# Design review: a nanobody against a HigA family antidote protein

The starting design was a 117-residue nanobody that sat against its target, a HigA family addiction module antidote protein, mainly through CDR2 and CDR3.

Starting design: QLQLVESGGGLVQAGGSMRLSCAASGSIINDIVGWHRQAPGKQRELVAAIVGRITIYDDSVKGRFTISRDNTKNTVYLQMNSLKVEDTAVYYCARLLPVGGRFKNYWGQGTQVTVSS

Target: MREHVLPGLNLSVSQAARDLVVTRQTLHRILAGNAAITTEMALRLEKFCGVSSQFWLDRQHQYELQRTKSDLASVLSRIPSRQLVDTVVRKMGASDAE

Here is the predicted structure of the unmutated complex.
Amino acid sequence: MREHVLPGLNLSVSQAARDLVVTRQTLHRILAGNAAITTEMALRLEKFCGVSSQFWLDRQHQYELQRTKSDLASVLSRIPSRQLVDTVVRKMGASDAE
Amino acid sequence: QLQLVESGGGLVQAGGSMRLSCAASGSIINDIVGWHRQAPGKQRELVAAIVGRITIYDDSVKGRFTISRDNTKNTVYLQMNSLKVEDTAVYYCARLLPVGGRFKNYWGQGTQVTVSS
């Protein structure tokens, strides 16, 4: 943090909201964990502080995948796997020792 | 899954100083991390947050409190100076993460700070 620290990096909520072009209430809701994430907000945050919009969106996709996996658990358990794993080949003769 | 453990709280006289620590069990380098506090009978409120290289402070603490992060130790600090009786609260460290299309805070257990007159 010391190689080139700019004085304007220590902000009040009011100053940060102006920089993000959002209301103080909106920023307060975001930091309190009470706000939806939009692609627009992800881009505002990326410009503002350098945290990649891809990071936020990837985490959202991972959450949705896990939720859908949970919702489909019974269906997925009934789908047979037809893809052989490479480890079948690896253990032509060593497997029963395990 | 990643755990946050606050420490450094206790009793301090008004006008005094105290430093809180929040140790994470894993990397928090890409997270928005912050301190919040909850006084008895009140709602939990923002104190300070780190957003990338930017620090953001509630107006009531700006100039008295300083948030910082040590990425090599996965630890966030809150230096509190010129403490007042109204700063008495349980202080919580939090990670703000995208979950289910929303920002959501994941909290530590909290550490009590009591400021006596």
């Amino acid at each position: 943090m010391r190689e080139h620290v700019l004085p304007g990096l220590n902000l009040s909520v009011s100053q940060a909201a102006r920089d993000l072009v959002v209301t103080r209430q909106t920023l307060h809701r975001i930091l309190a964990g009470n706000a939806a994430i939009t692609t627009e907000m992800a881009l505002r945050l990326e410009k503002f502080c350098g945290v990649s919009s891809q990071f936020w969106l990837d985490r959202q996709h991972q959450y949705e995948l896990q939720r859908t996996k949970s919702d489909l658990a019974s269906v997925l358990s009934r789908i047979p796997s037809r893809q052989l794993v490479d480890t079948v080949v690896r253990k032509m003769g060593a497997s029963d020792a395990e | 899954q990643l755990q946050l453990v606050e420490s450094g709280g206790g009793l301090v006289q008004a006008g005094g100083s105290m430093r809180l620590s929040c140790a994470a069990s894993g990397s928090i380098i890409n997270d928005i991390v912050g301190w919040h506090r909850q006084a008895p009978g009140k709602q939990r409120e923002l104190v300070a947050a780190i957003v990338g290289r930017i620090t953001i402070y509630d107006d009531s603490v700006k100039g008295r409190f300083t948030i910082s992060r040590d990425n090599t130790k996965n630890t966030v600090y809150l230096q509190m100076n010129s403490l007042k009786v109204e700063d008495t609260a349980v202080y919580y460290c939090a990670r703000l993460l995208p979950v289910g299309g929303r920002f959501k805070n994941y909290w530590g257990q909290g550490t009590q700070v009591t400021v006596s007159s």

Numbering runs sequentially along each chain and follows no antibody scheme. All structures and changes in binding were computed, and none was checked by experiment.

In the binder's CDR2, Thr55 and Tyr57 paired backbone to backbone with target Leu9, Leu11 and Val13, while Ile54 rested against target Leu11, Phe48 and Cys49. In CDR3, Phe103 occupied a hydrophobic patch that included target Ile30, Ile37, Leu45 and Trp56. Gly101 and Phe103 also formed backbone hydrogen bonds with target Ile37 and Ala35, respectively.

## Round 1

I32V + I54W + G101I greatly reduced predicted binding, and the starting design remained the working design. No reliable pose emerged, so the cause is uncertain. Tryptophan may have crowded the site of binder Ile54 beside target Phe48, or replacing flexible binder Gly101 may have strained its backbone bond to target Ile37.

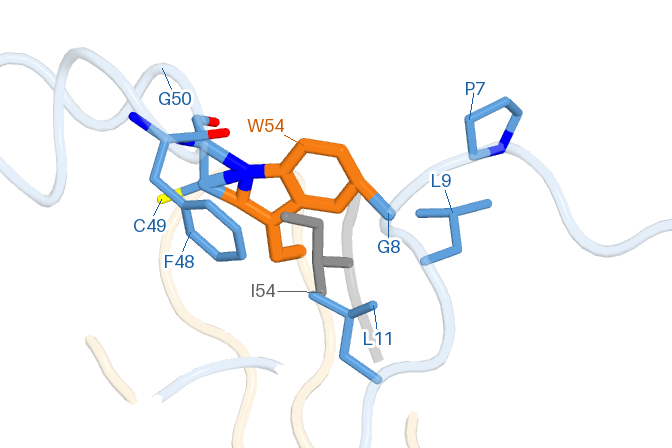
I54W near target Leu11, Phe48 and Cys49, with the old side chain gray, the new one orange and target residues blue. Only one of the repeated predictions is pictured each time, with dashes for its possible hydrogen bonds; the text counts only contacts that most of the models share.

## Round 2

Predicted binding was reduced by G52S + R53P + G100I, and the set was dropped. Binder Ser52 stayed marginal, while Pro53 packed against target Leu9 and Cys49 and binder Ile100 reached target Glu64. However, binder Phe103 lost its packing with target Ala35, Ala36 and Met41, which may have outweighed those gains.

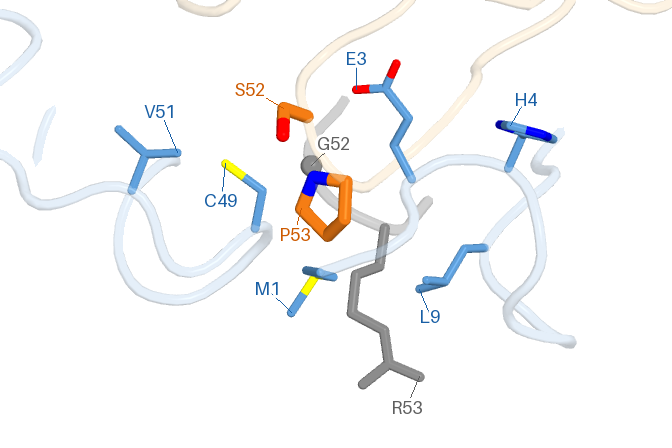
R53P and G52S beside target Leu9, Cys49 and Val51.

## Round 3

R95N + K104R improved predicted binding and became part of the working design. Binder position 95 had no stable target contact before or after, and position 104 still only grazed target Gly33. Binder Phe103 even lost some packing, so the contacts do not explain the gain.

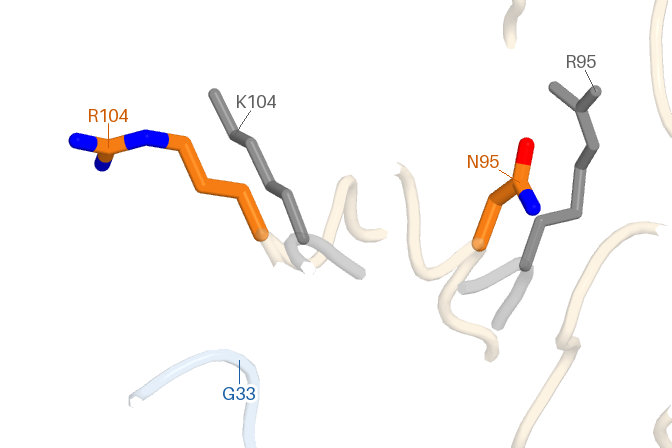
K104R and R95N, shown with target Gly33.

## Round 4

T55M + P98V left predicted binding essentially unchanged and was not kept. Binder Met55 preserved the backbone pairing but exchanged threonine's side-chain hydrogen bonds for packing on target Leu9 and Asn10. Binder Val98 met target Gln60 in place of Trp56 and Arg59. These trades may have roughly balanced.

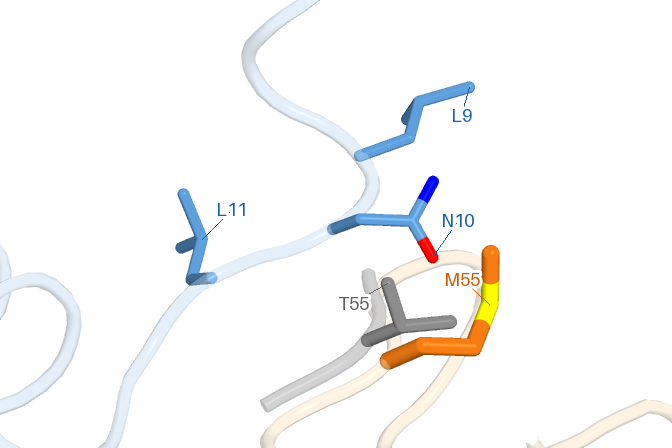
T55M along target Leu9, Asn10 and Leu11.

## Round 5

With I32Q + V99L, predicted binding was about the same, and the working design stood. The pose shifted: binder Gln32 touched target Phe55 as well as Trp56, while binder position 99 left target Tyr63. The backbone bond from binder Gly101 to target Ile37 also disappeared, perhaps offsetting the new packing.

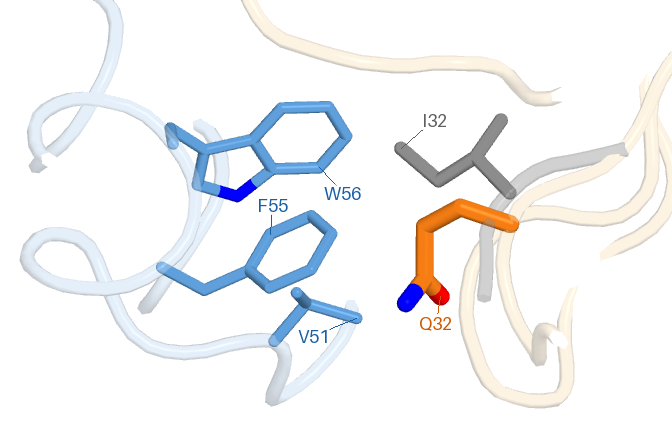
I32Q near target Val51, Phe55 and Trp56, with the old binder laid onto the new pose.

## Round 6

N30W + I32Y + I56F + G100L sharply reduced predicted binding, gave no dependable pose and was discarded. Every replacement added bulk. Binder Asn30 and Ile32 already lay against target Phe55 and Trp56, respectively, and binder Ile56 against target Val13 and Ala16. Crowding is plausible, though no single replacement can be blamed.

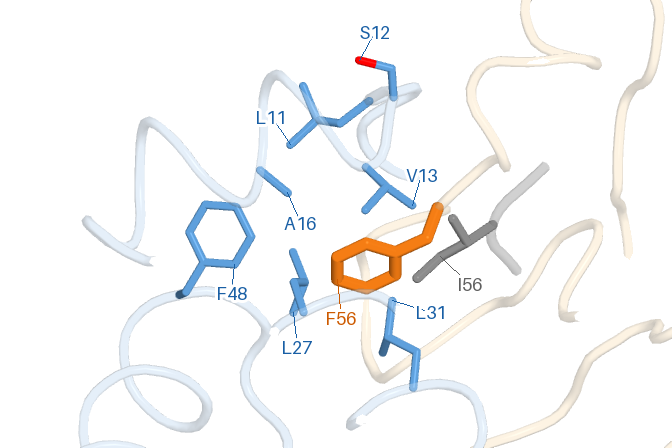
I56F among target Val13, Ala16, Leu31 and Phe48.

## Round 7

L96F + F103L + R104K reduced predicted binding and was set aside. Binder Leu103 touched only target Gly33, leaving the hydrophobic patch that phenylalanine had filled, and binder Phe96 moved off target Ile30. Hydrogen bonds from binder Gly101 and Asn105 also went, suggesting that CDR3 had come unseated.

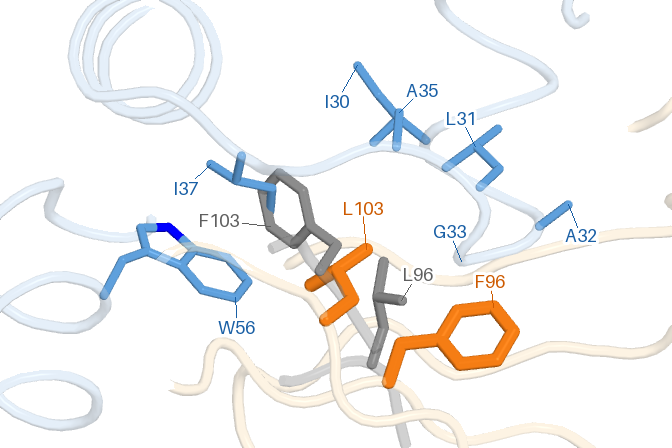
F103L and L96F near target Ile30, Leu31, Gly33 and Ile37.

## Round 8

After N30G + I54V + F103L + R104Q, predicted binding was reduced, and nothing was carried forward. Binder Val54 kept its hydrophobic neighbours, but Gly30 gave up target Val51 and Phe55. Binder Leu103 touched target Ile37 and Trp56 while losing Ile30, Met41, Leu45 and the backbone bond to Ala35. Either smaller side chain, at 30 or 103, could have mattered.

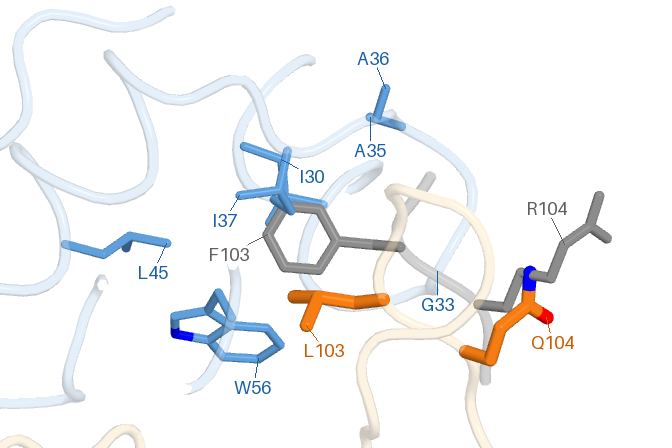
F103L and R104Q with target Gly33, Ile37, Leu45 and Trp56.

## Round 9

I54V + I56V + Y57H + R104Q reduced predicted binding and was not adopted. Both binder valines retained their partners, His57 preserved the backbone pairing, and Gln104 remained peripheral. Binder Leu96 lost target Ile30. Smaller CDR2 side chains may have buried less surface, but the contacts offer no clear explanation.

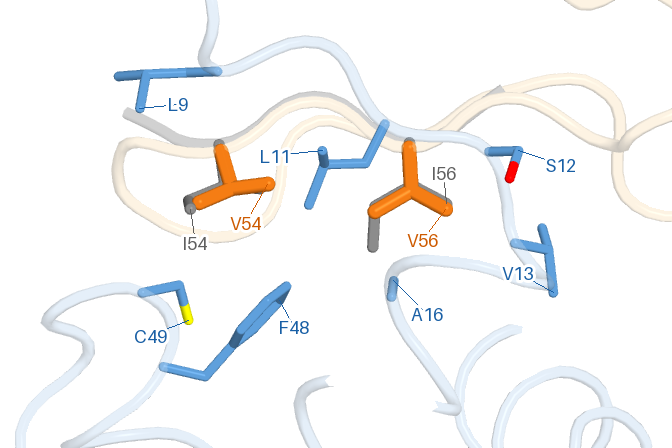
I54V and I56V against target Leu11, Val13, Ala16 and Phe48.

## Round 10

Predicted binding fell with I29S + L97V + F103L, so the working design stayed. Binder positions 29 and 97 lost only faint contacts. Binder Leu103 held the backbone bond to target Ala35 and gained Trp56, but no longer reached Met41 or Leu45, suggesting that leucine filled the patch less completely.

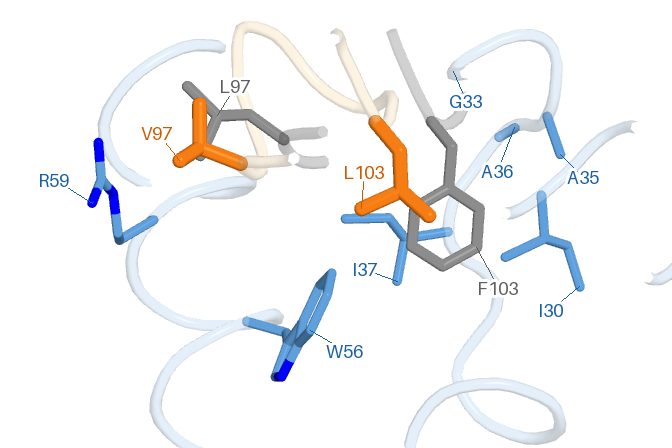
F103L and L97V near target Ile30, Ile37, Trp56 and Arg59.

## Round 11

I54V + F103L + R104K reduced predicted binding and was dropped. Binder Val54 added target Leu9, and binder Arg53 gained hydrogen bonds to the backbone of target Lys47 and Cys49. Yet binder Leu103 again missed target Met41 and Leu45. The extra CDR2 contacts apparently did not compensate for the CDR3 changes.

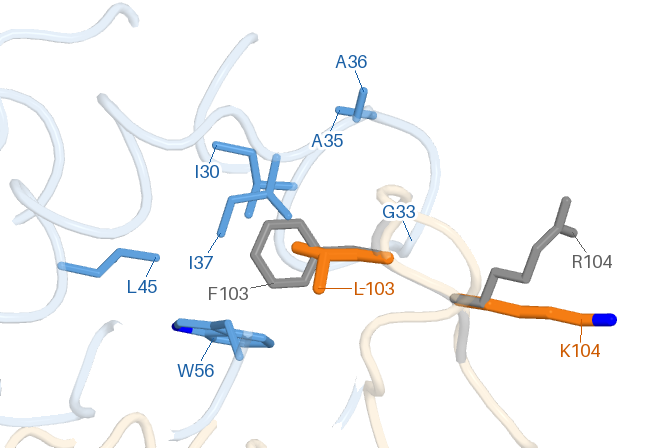
F103L and R104K beside target Gly33, Ile37, Leu45 and Trp56.

## Round 12

For G52A + I54L + F103Y, predicted binding was reduced, and the set was not retained. Binder Ala52 gained target Cys49, while binder Leu54 exchanged target Leu11 for Leu9. Binder Tyr103 hydrogen-bonded to the backbone of target Trp56 but lost Ile30, Met41, Leu45 and the Ala35 bond. Satisfying its hydroxyl may have drawn the ring out of position.

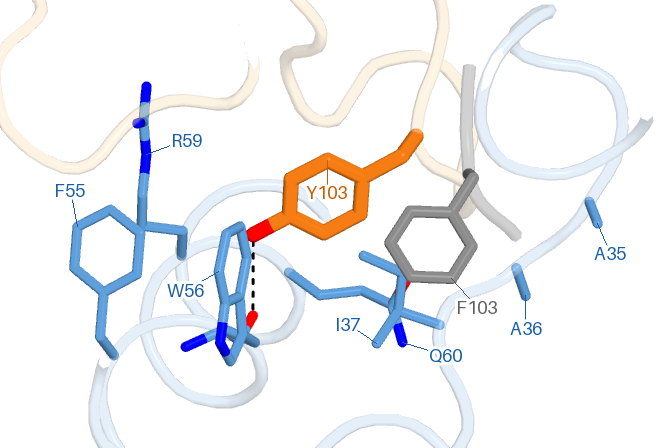
F103Y among target Ala35, Ile37, Trp56 and Gln60.

## Round 13

I54V + T55M + V99F + F103W improved predicted binding, and all four entered the working design. Binder Trp103 spanned target Ile30, Ala35, Ile37, Leu45 and Trp56 while keeping its backbone bond. Binder Phe99 moved from target Tyr63 to Gln60 and Glu64, and binder Val54 and Met55 both packed on target Leu9. Framework Asp59 of the binder gained hydrogen bonds to the backbone of target Val13 and Ser14.

The broad indole ring plausibly suited the hydrophobic patch, but its contribution was not isolated. I54V and T55M had both appeared earlier in sets that brought no gain.

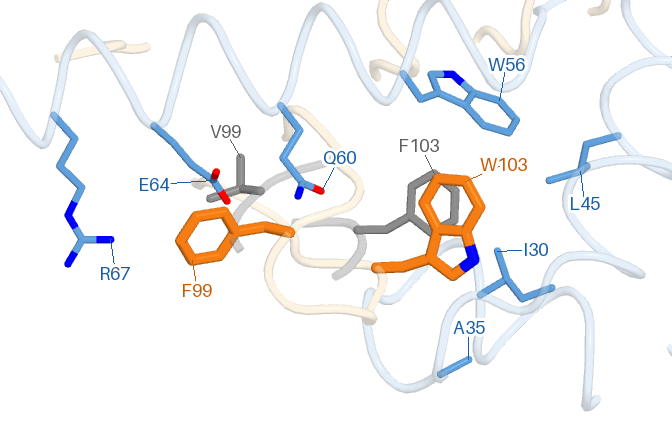
F103W and V99F with target Ile30, Leu45, Trp56, Gln60 and Glu64.

## Round 14

S27G + G101F + R102Y + Y106W reduced predicted binding and was discarded. Binder Phe101 touched target Asn34 but lacked glycine's backbone bond to target Ile37. Binder positions 102 and 106 lost their packing on target Ala36 and Tyr63, respectively, and salt bridges to target Arg24 and Arg59 disappeared. The larger rings may have reshaped CDR3.

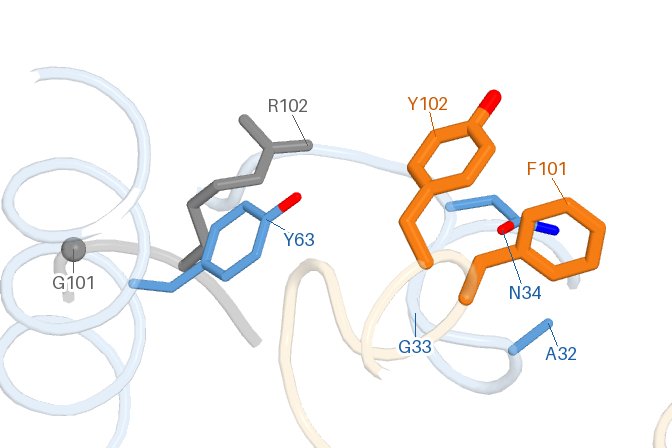
G101F and R102Y near target Asn34 and Tyr63, with the old binder laid onto the new pose.

## Round 15

With V54F + I56T + Y57F + R104K, predicted binding was greatly reduced, and the working design stood. No credible pose was found. As in round 1, a ring at binder position 54 may have been too large beside target Leu11 and Phe48. Threonine also brought a hydroxyl where binder Ile56 had faced nonpolar target Val13 and Ala16.

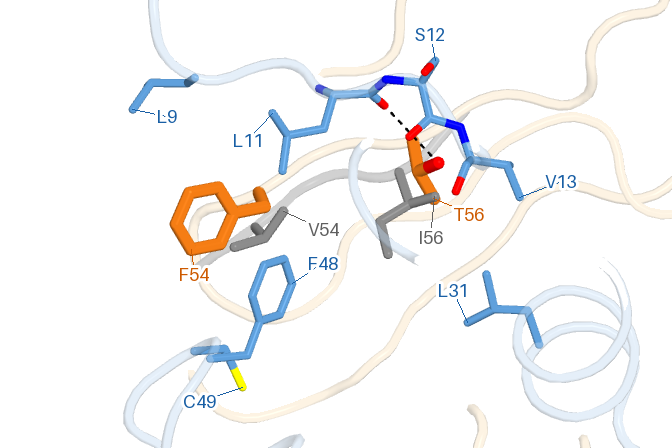
I56T and V54F near target Leu11, Val13, Phe48 and Cys49.

## Round 16

R53S + I56V + L97A + N105L left predicted binding effectively unchanged and was not carried forward. Binder Ser53 kept the backbone bond to target Cys49, and binder Val56 still met target Val13 and Ala16. Binder Ala97 stayed marginal, while Leu105 replaced asparagine's hydrogen bonds with packing on target Ala32 and Gly33. These positions appeared tolerant in this combination.

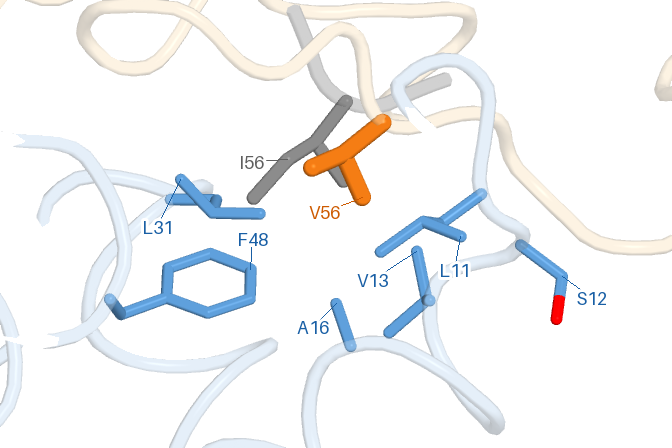
I56V beside target Val13, Ala16 and Leu31.

## Round 17

R53V + G100N + W103L reduced predicted binding and was set aside. Binder Val53 and Asn100 gained packing on target Cys49 and Tyr63, respectively. Binder Leu103 kept its backbone bond but lost tryptophan's packing on target Ile30, Ala35 and Leu45, again suggesting an underfilled patch.

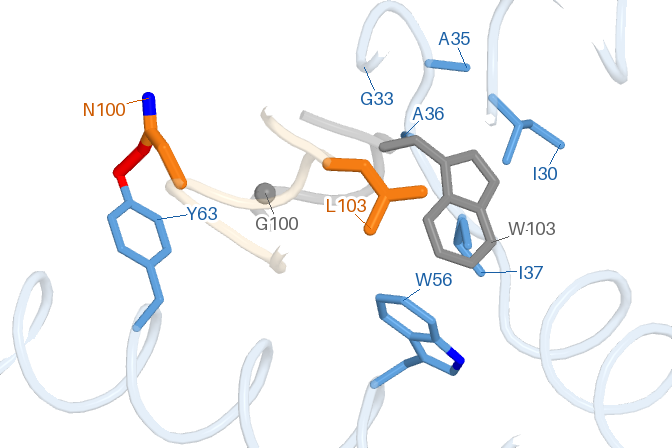
W103L and G100N with target Ile30, Ile37, Trp56 and Tyr63.

## Round 18

D31F + N95T + N105L improved predicted binding and was adopted. Binder Phe31 gave up a salt bridge with target Arg59 but still packed against it and added target Phe55, a setting that could suit an aromatic ring. Binder Thr95 had no stable contact, and Leu105 packed as in round 16. Elsewhere, binder Asp58 gained a salt bridge with target Arg24. The gain cannot be assigned to one replacement.

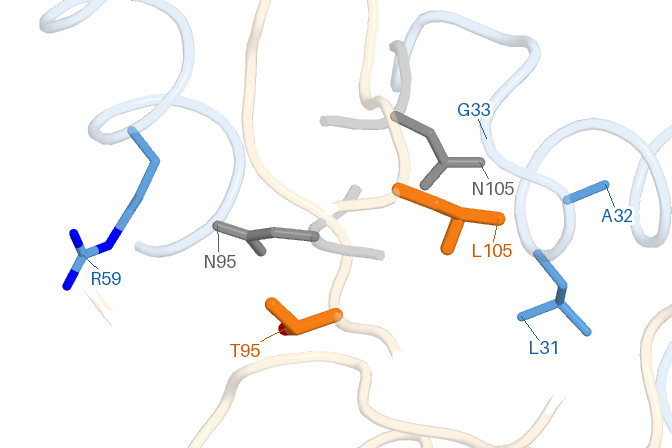
N105L and N95T, shown with target Leu31, Ala32, Gly33 and Arg59.

## The resulting design

The best design came from round 18 and carried D31F + I54V + T55M + R95T + V99F + F103W + K104R + N105L. Its predicted binding was greatly improved over the start, and its interface was modelled with confidence.

Final design: QLQLVESGGGLVQAGGSMRLSCAASGSIINFIVGWHRQAPGKQRELVAAIVGRVMIYDDSVKGRFTISRDNTKNTVYLQMNSLKVEDTAVYYCATLLPFGGRWRLYWGQGTQVTVSS

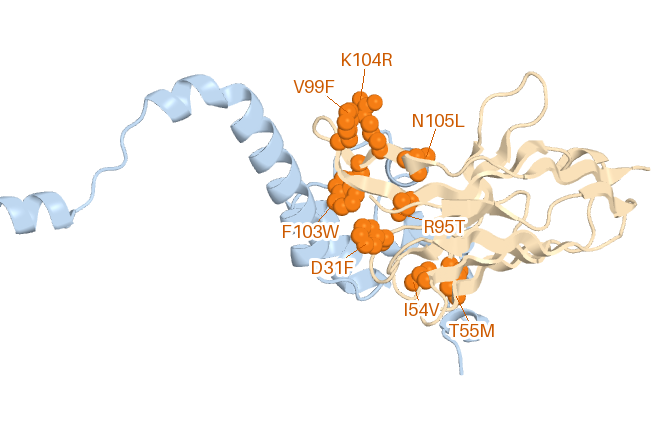
The whole final complex, with the target pale blue, the binder pale orange and side chains that differ from the start as orange spheres.

## What this target wants from a binder

The predictions favor a CDR2 whose backbone pairs with target Leu9, Leu11 and Val13 through binder positions 55 and 57, with modest aliphatic side chains at 54 and 56. Nearby, acidic binder residues at 58 and 59 complement target Arg24.

In CDR3, they favor a large hydrophobic aromatic at 103, against target Ile37 and Trp56, with tryptophan in the best design. That design also placed binder Phe31 against target Phe55 and Arg59, binder Phe99 against target Tyr63, and binder Leu105 against target Ala32 and Gly33.

The predictions argue against leucine or tyrosine at binder position 103, aromatic rings at 54, bulky replacements for Gly101, and enlarging 30, 32 and 56 together. Every round combined replacements, so these preferences remain inferences from the sets tried.